Engineer: The target is the bacterial UPF0235 protein CO001_02975: MLIKVKVFPNSQKEEVVQSDENTFEIKVRERPVQGKANARARTLLAEYLKIPPENLWLKKGARQRNKIFEILAERIMREPH

The starting antibody Fv, numbered sequentially along each chain, is: VH: QVQLVQSGAEVKKPGSSVKVSCKASGGTFGNSRISWVRQAPGQGLEWMGWILPNYGLTNYAQKFQGRVIITADESSNTAYMELNSLKSEDTAVYYCAKESQARIVYDDDSSSDYFIIWGQGTMVTVSS VL: DIVLTQTPLSLPVSLGDQASISCRSSQSLSDSRGYLSLHWYLQKPGQSPKLLIYKISNRASGVPDRFSGSGSGTDFTLKISRVEAEDLGVYFCSQDGSFTPWTFGAGTKLELK

Modelled complex:
């Protein structure tokens, strides 16, 4: 399952808004460097969806505001491996 | 205005199974998590598990792992909870619940538009 | 699992009284950047639970301003400034989060003396 996300780094507030069924706009405080903004956006999206962050994979757009995340159903399994 | 309508009351014998339905009326499940929660007579609420219908992802409470199966049919906007190997202790009202939230502000949540909708409940009685 | 302990379990009141209900969590809820949320519900006899307060202090839509929630860390409180007949029932605190089971307090029955 693919989720479209627009990330706004360097924001004063952290915010998740669902703008369409599988489309989100996410504000993060982190700077857009060393993947920090992407990592925080992933965490906030996972919390919004109430799923583990390891079930969200950044598929495209690591260096772009418009990103695609994929939900990995197989990763909801127990941790020990 | 989404409403959750559950299937009717059931009387079951020990060792059997029950499957309760929960239909979203007046809208869709969307990305919402559908949880199943039960309440034994005179007791508190006990979470059983959830499903994300759009993604088919499930999570079960440890107590019910191996006995509960939660499924959904997106085309009919209906979620199901099946509880197997019923015991008298499983006598309870079973609820489905759907969370809806279009916006979260994490640093100041006074402007969040969170709400949750509960189904009307389904009484399941397990007796010999 | 996060255990929520409510006190009191029964709270007899007269109409017009102020009421206060406590919820204590087995782990801190206030340091999560939105991972854990504490909510309050009212369940009237024969009805489903209804959301009163979400994220500690936010009133749900249609909830009168006589209801307020507060707290941080492990200690949370629901207050009713002037109890009305429609407020009678069982109050539950609950917590949920992305990575924890959804858990509930045992409930506090608000009832007439």
């Amino acid at each position: 399952m693919l989720i479209k996300v627009k990330v706004f780094p360097n924001s004063q507030k952290e915010e998740v808004v669902q703008s369409d069924e599988n489309t989100f706009e996410i504000k993060v405080r982190e700077r857009p460097v060393q993947g920090k903004a992407n990592a925080r956006a992933r965490t906030l999206l996972a919390e919004y969806l109430k799923i583990p962050p390891e079930n969200l994979w950044l598929k495209k757009g690591a260096r772009q505001r418009n990103k695609i995340f994929e939900i990995l159903a197989e990763r909801i399994m127990r941790e020990p491996h | 205005q989404v409403q959750l309508v559950q299937s009717g009351a059931e009387v079951k014998k020990p060792g059997s199974s029950v499957k309760v339905s929960c239909k979203a009326s007046g809208g869709t499940f969307g990305n919402s998590r559908i949880s199943w929660v039960r309440q034994a007579p005179g007791q508190g609420l006990e979470w059983m598990g959830w499903i994300l219908p759009n993604y088919g992802l499930t999570n079960y409470a440890q107590k019910f792992q191996g006995r509960v199966i939660i499924t959904a049919d997106e085309s009919s906007n209906t979620a199901y909870m099946e509880l197997n190997s019923l015991k008298s202790e499983d006598t309870a009202v079973y609820y489905c619940a759907k969370e809806s939230q279009a916006r979260i502000v994490y640093d100041d949540d006074s402007s969040s538009d969170y709400f949750i909708i509960w189904g009307q409940g389904t009484m399941v009685t397990v007796s010999s | 699992d996060i255990v929520l302990t409510q006190t009191p379990l029964s709270l007899p009141v007269s109409l017009g009284d102020q009421a206060s209900i406590s919820c204590r969590s087995s782990q801190s809820l206030s340091d999560s950047r939105g991972y854990l949320s504490l909510h309050w519900y009212l369940q009237k006899p024969g009805q489903s639970p209804k959301l009163l307060i979400y994220k500690i202090s936010n009133r749900a839509s249609g909830v009168p301003d006589r209801f307020s929630g507060s707290g941080s860390g492990t200690d949370f409180t629901l207050k009713i400034s002037r109890v009305e007949a429609e407020d009678l029932g069982v109050y539950f605190c609950s917590q949920d989060g992305s990575f924890t089971p959804w858990t509930f307090g045992a409930g506090t029955k608000l009832e007439l003396k």

What is the site like?

Analyst: It spans strand residues K13 to Q18, a helical stretch around L44 and Y48, and loop residues including E21 and K50 to P52, all on the target. Every structure and binding effect here is computed, not measured. The starting antibody has no reliable pose.

Engineer: If we introduce heavy R to T at position 103, should we expect improvement?

Analyst: No, expect a decline. With either residue in CDR-H3 the pose is uncertain, so contacts cannot explain it.

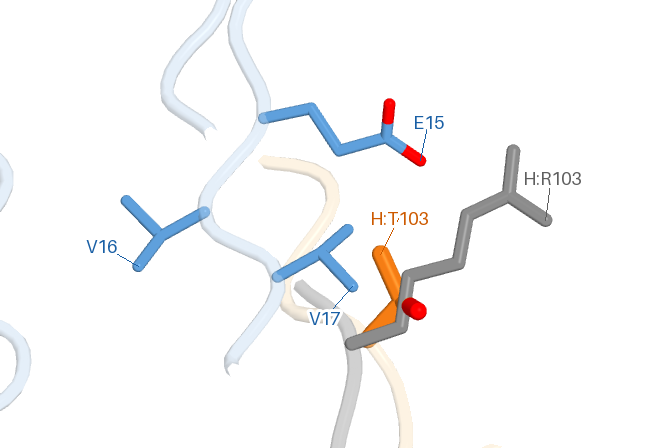
Heavy R to T at position 103 is shown near target E15, V16 and V17, with the old side chain gray, the new orange and target residues blue. The close-ups each come from a single predicted structure, whose polar contacts are dashed; the description keeps to bonds found in a majority of the models.

Engineer: Is combining heavy R to E at position 33, R to G at 103, Y to W at 106 and D to H at 107 likely to harm binding?

Analyst: Yes, harm is predicted. This candidate also lacks a dependable pose, and no substitution can be singled out.

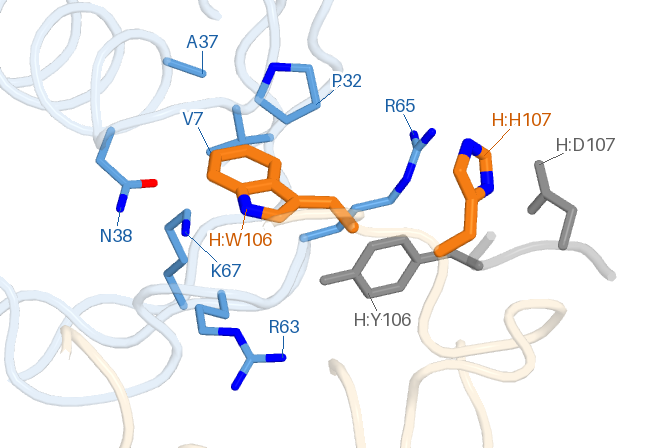
Heavy Y to W at position 106 and D to H at 107 appear near target V7, P32 and R65, with the parent overlaid on the new pose.

Engineer: Would heavy N to G at position 54, Y to F at 55 and R to T at 103, plus light R to Y at 33, bind better or worse?

Analyst: Worse, by prediction, again without trustworthy contacts. The starting design remains the parent.

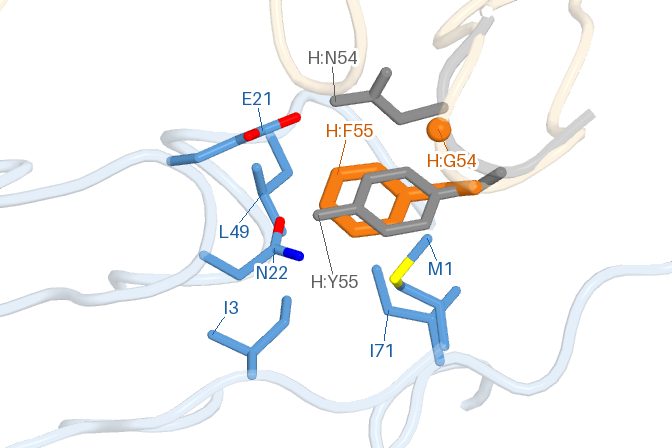
Heavy N to G at position 54 and Y to F at 55 appear near target M1, E21 and I71.

Engineer: Does heavy I to M at position 104 lose affinity?

Analyst: No, it gains predicted affinity and becomes the parent. A credible pose emerges, with heavy M104 in CDR-H3 hydrogen bonding backbone to backbone with target V16 and resting against target Y48. Flexible, unbranched methionine may fit there more easily than isoleucine.

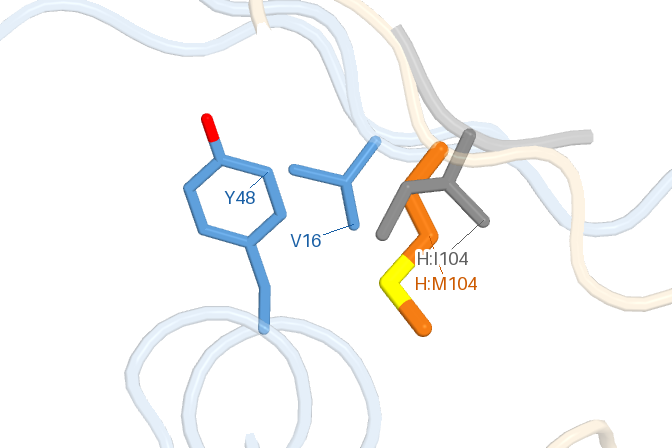
Heavy I to M at position 104 appears beside target V16 and Y48.

Engineer: Are heavy Y to V at position 55 and L to N at 57 expected to increase affinity?

Analyst: No, a large decrease is expected. In the parent's CDR-H2, heavy Y55 touches target M1, I3 and I71, and heavy L57 touches target I71, A73 and I76. The candidate has no reliable pose, perhaps because small valine and polar asparagine cover this hydrophobic patch poorly.

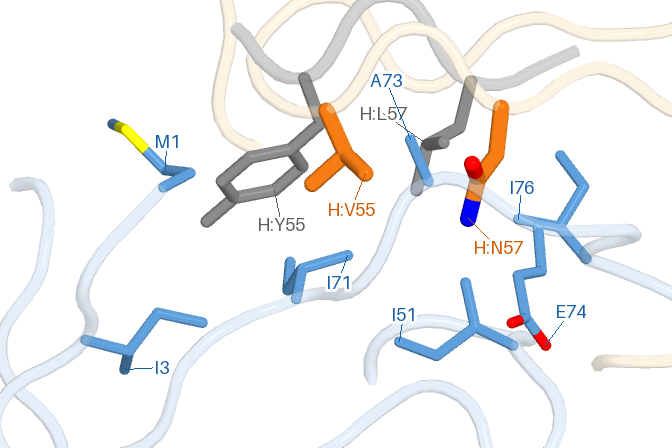
Heavy Y to V at position 55 and L to N at 57 are overlaid on the parent's pose near target M1, I3 and I71.

Engineer: Does heavy N to T at position 54, with Y to F at 106, hold the target more tightly?

Analyst: Seemingly yes, as modelled, and both carry forward. Heavy T54 settles against target E21, which asparagine only grazes, and heavy Y55 gains a hydrogen bond to that residue's backbone. Heavy F106 gives up tyrosine's hydrogen bonds to the target L44 and Y48 backbones, but keeps its backbone pairing with target E14 and its packing against target E14 to V16, L44 and E47. The hydroxyl seems dispensable, though either substitution could supply the gain.

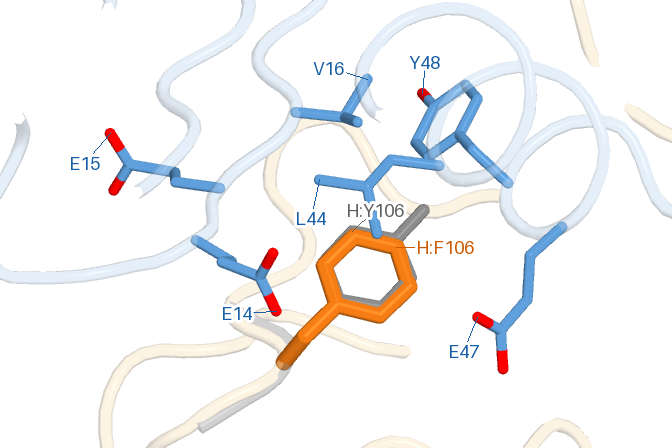
Heavy Y to F at position 106 appears among target E14, V16, L44 and E47.

Engineer: With light S to I at position 98 and F to P at 99, should we expect improvement?

Analyst: No, expect no meaningful change, so the parent stays. In CDR-L3, light I98 still touches target E47 but loses serine's hydrogen bond there and its contact with target K50. Proline gives up phenylalanine's packing against target I51, P52 and P53. The contacts don't explain why these losses are tolerated.

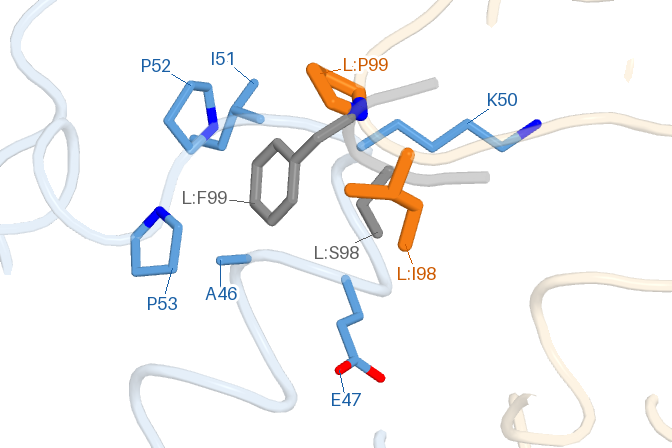
Light S to I at position 98 and F to P at 99 appear near target E47 and K50 to P53.

Engineer: Is heavy F to R at position 106 likely to be harmful?

Analyst: Yes, severe harm is predicted. Arginine keeps the backbone pairing and forms a salt bridge with target E47, but loses packing against target E15, V16 and L44 and approaches positively charged target R40. The bridge apparently cannot replace the ring's fit.

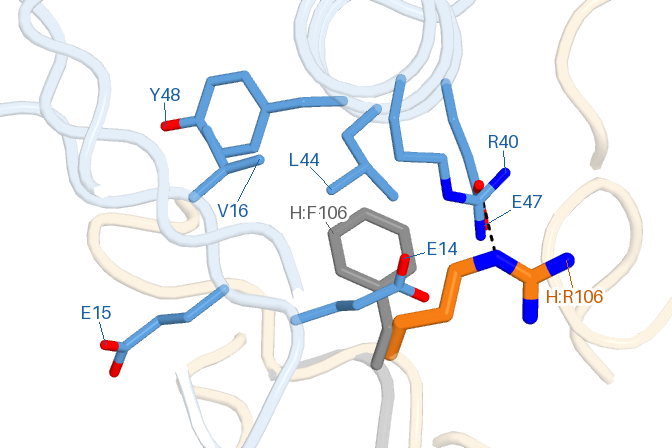
Heavy F to R at position 106 appears near target R40, L44 and E47.

Engineer: Would heavy T to I at position 54 and Q to R at 101, with light R to K at 33 and D to N at 96, bind better or worse?

Analyst: Far worse than the parent, by prediction. Heavy I54 leaves target E21, and light K33 makes no lasting contact. Light N96 loses aspartate's salt bridge to target K50, while heavy R101 brings positive charge near that lysine. Upsetting this charge balance may contribute, but no substitution is isolated.

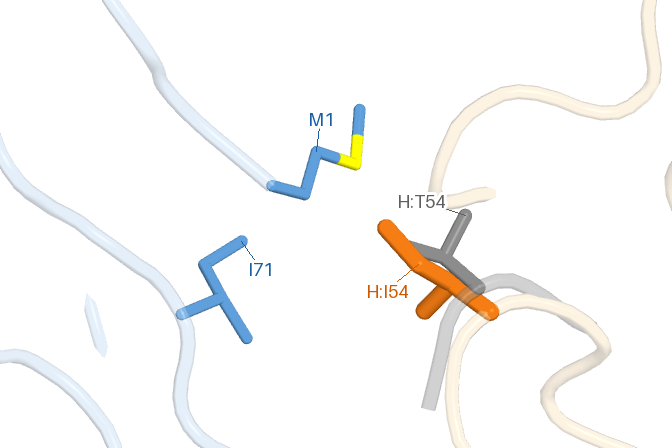
Heavy T to I at position 54 appears near target M1 and I71, with the parent overlaid on the new pose.

Engineer: Does heavy D to E at position 107, with light F to P at 99, lose affinity?

Analyst: Yes, predicted affinity falls. Heavy E107 keeps the salt bridge to target R29 but stops packing against target E14, and light P99 again abandons target I51 to P53. That proline is tolerated alongside light I98, so the longer acid is a suspect, though unproven.

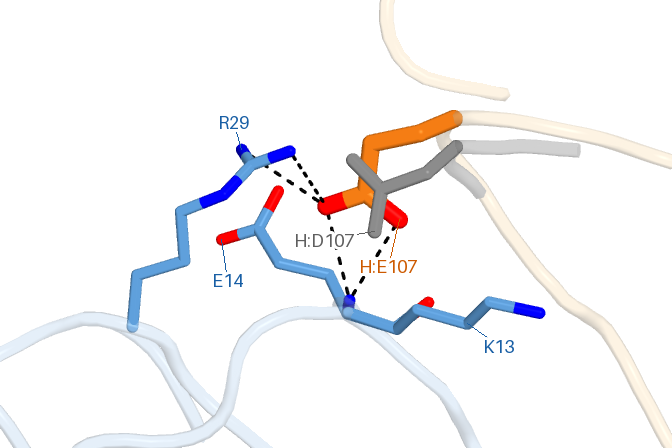
Heavy D to E at position 107 appears beside target K13, E14 and R29.

Engineer: Is heavy T to I at position 58, with light S to I at 98, F to H at 99 and W to Y at 102, expected to increase affinity?

Analyst: Yes, an increase is expected, and this becomes the parent. Light position 98 trades target E47 and K50 for I51, P52 and P80, a nonpolar surface that plausibly suits isoleucine. Light position 99 moves from target I51 to P53 over to P80. Heavy I58 and light Y102 only brush the target. The credit belongs to the set.

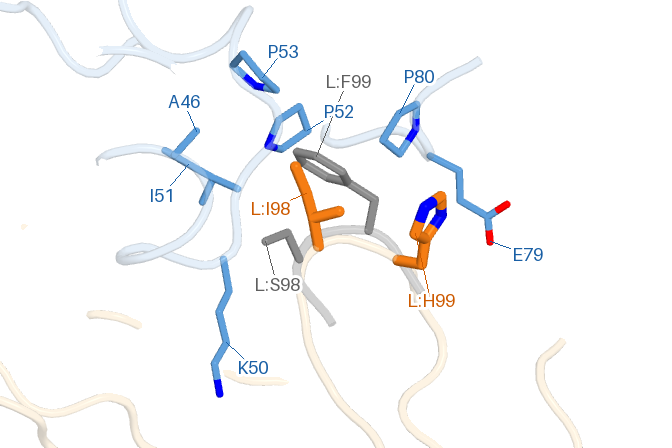
Light S to I at position 98 and F to H at 99 appear near target I51, P52 and P80.

Engineer: Does heavy R to E at position 33 tighten the hold?

Analyst: Seemingly not; its modelled grip loosens greatly. Heavy R33 in CDR-H1 hydrogen bonds to the target L49 backbone and lies against target K50 despite their like charges. Glutamate looks complementary, yet leaves no dependable pose, possibly because it cannot donate that hydrogen bond.

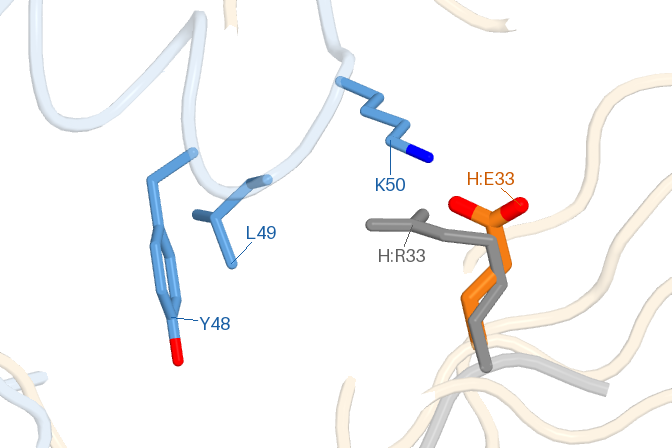
Heavy R to E at position 33 is overlaid on the parent's pose near target Y48, L49 and K50.

Engineer: If we introduce light R to E at position 33 and T to Y at 100, should we expect improvement?

Analyst: No, expect a steep decline. The original residues only skim the target. Light E33 now meets target N66 and light Y100 hydrogen bonds to target E70, but the pose shifts, pulling heavy Y55 off target I3 and I71, and heavy L57 off target I51. That lost packing probably outweighs the additions.

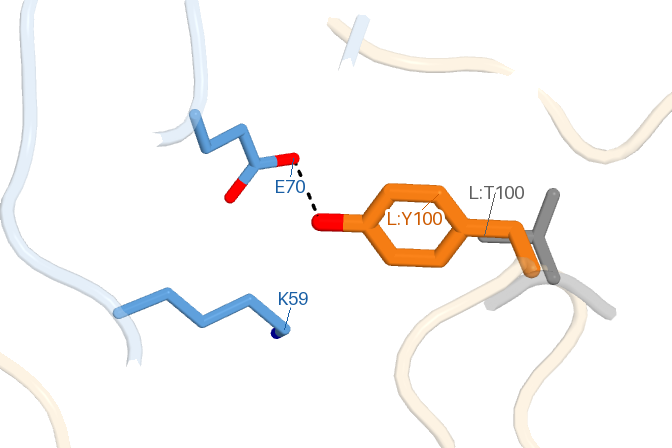
Light T to Y at position 100 appears near target K59 and E70, with the parent overlaid on the new pose.

Engineer: Is heavy F to S at position 106, with light G to S at 34, likely to hurt binding?

Analyst: Yes, a large loss is predicted. Heavy S106 retains only target E15, the pose moves, and backbone pairing with target E14 and Q18 disappears. Light position 34 has no stable contact either way, so the missing ring is the likelier cause.

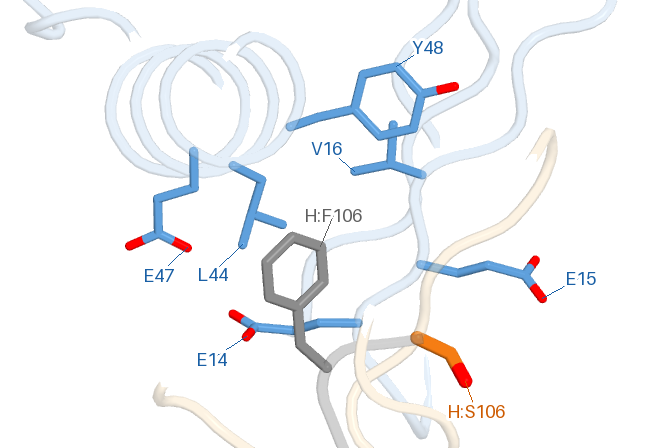
Heavy F to S at position 106 appears near target E15, V16 and L44.

Engineer: Would heavy F to W at position 106, with light Y to E at 35, bind better or worse?

Analyst: Worse, as computed. Tryptophan keeps the backbone bond to target E14 but loses phenylalanine's packing in a shifted pose, and light E35 loses tyrosine's contact with target E47. Excess bulk, repulsion between acids, or both could be responsible.

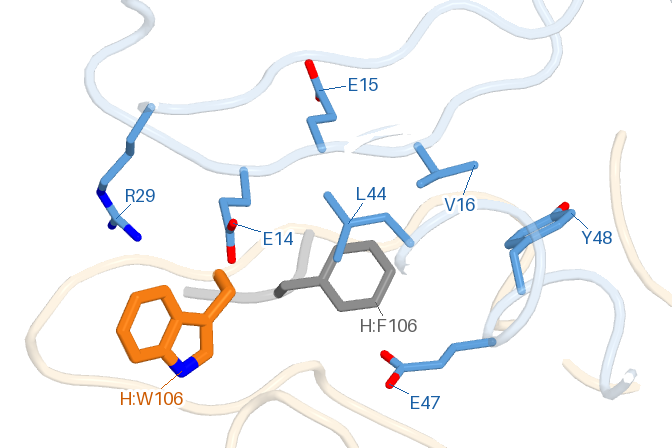
Heavy F to W at position 106 appears near target E14, L44 and E47.

Engineer: Does light H to P at position 99, with P to S at 101, lose affinity?

Analyst: No, predicted affinity is preserved, and the parent stays. Light position 99 lets go of target P80, and light position 101 has no steady contact before or after. Heavy E99 loses its salt bridge to target K50, while light Y102 gains packing there, perhaps compensating.

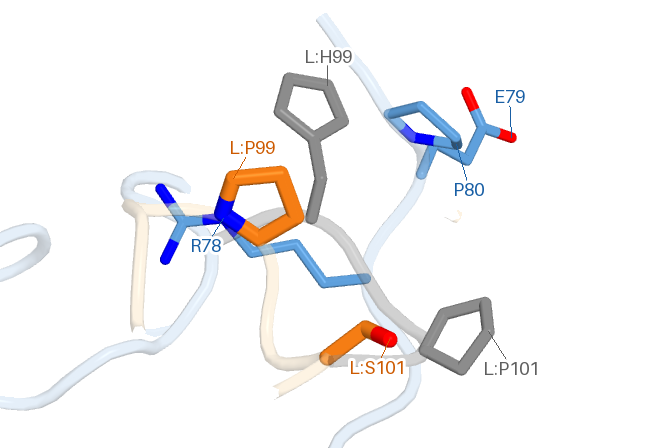
Light H to P at position 99 and P to S at 101 appear near target R78, E79 and P80.

Engineer: Which design comes out best?

Analyst: The one carrying heavy T54, I58, M104 and F106 with light I98, H99 and Y102. It is predicted to be far better than the start, with moderate confidence in its interface: VH: QVQLVQSGAEVKKPGSSVKVSCKASGGTFGNSRISWVRQAPGQGLEWMGWILPTYGLINYAQKFQGRVIITADESSNTAYMELNSLKSEDTAVYYCAKESQARMVFDDDSSSDYFIIWGQGTMVTVSS VL: DIVLTQTPLSLPVSLGDQASISCRSSQSLSDSRGYLSLHWYLQKPGQSPKLLIYKISNRASGVPDRFSGSGSGTDFTLKISRVEAEDLGVYFCSQDGIHTPYTFGAGTKLELK

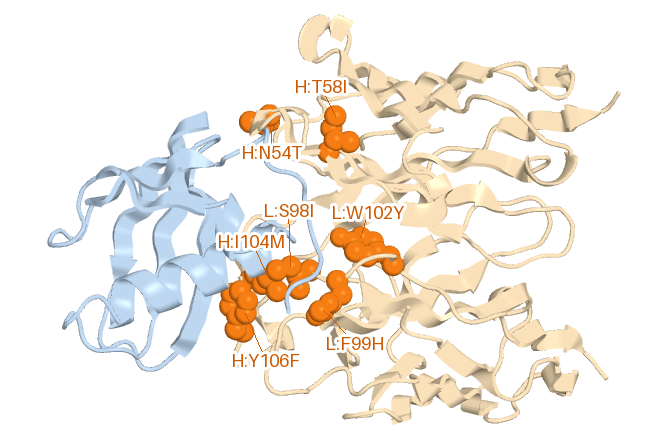
The final complex shows the target in pale blue and the binder in pale orange, with substituted side chains as orange spheres.

Engineer: What does this target want from a binder?

Analyst: The predictions favor a CDR-H3 whose backbone pairs with target E14, V16 and Q18, with methionine at heavy 104 and phenylalanine at heavy 106. They also favor heavy Y55 and L57 covering the hydrophobic patch around target I71, heavy R33 reaching the target L49 backbone, and aspartates at light 96 and heavy 107 facing target K50 and R29, respectively. Light 99 appears more tolerant.

They argue against arginine at heavy 106 and glutamate at heavy 33. Less directly, since the substitutions come in groups, they disfavor serine or tryptophan at heavy 106, smaller or polar replacements at heavy 55 and 57, and new peripheral contacts that displace the central packing.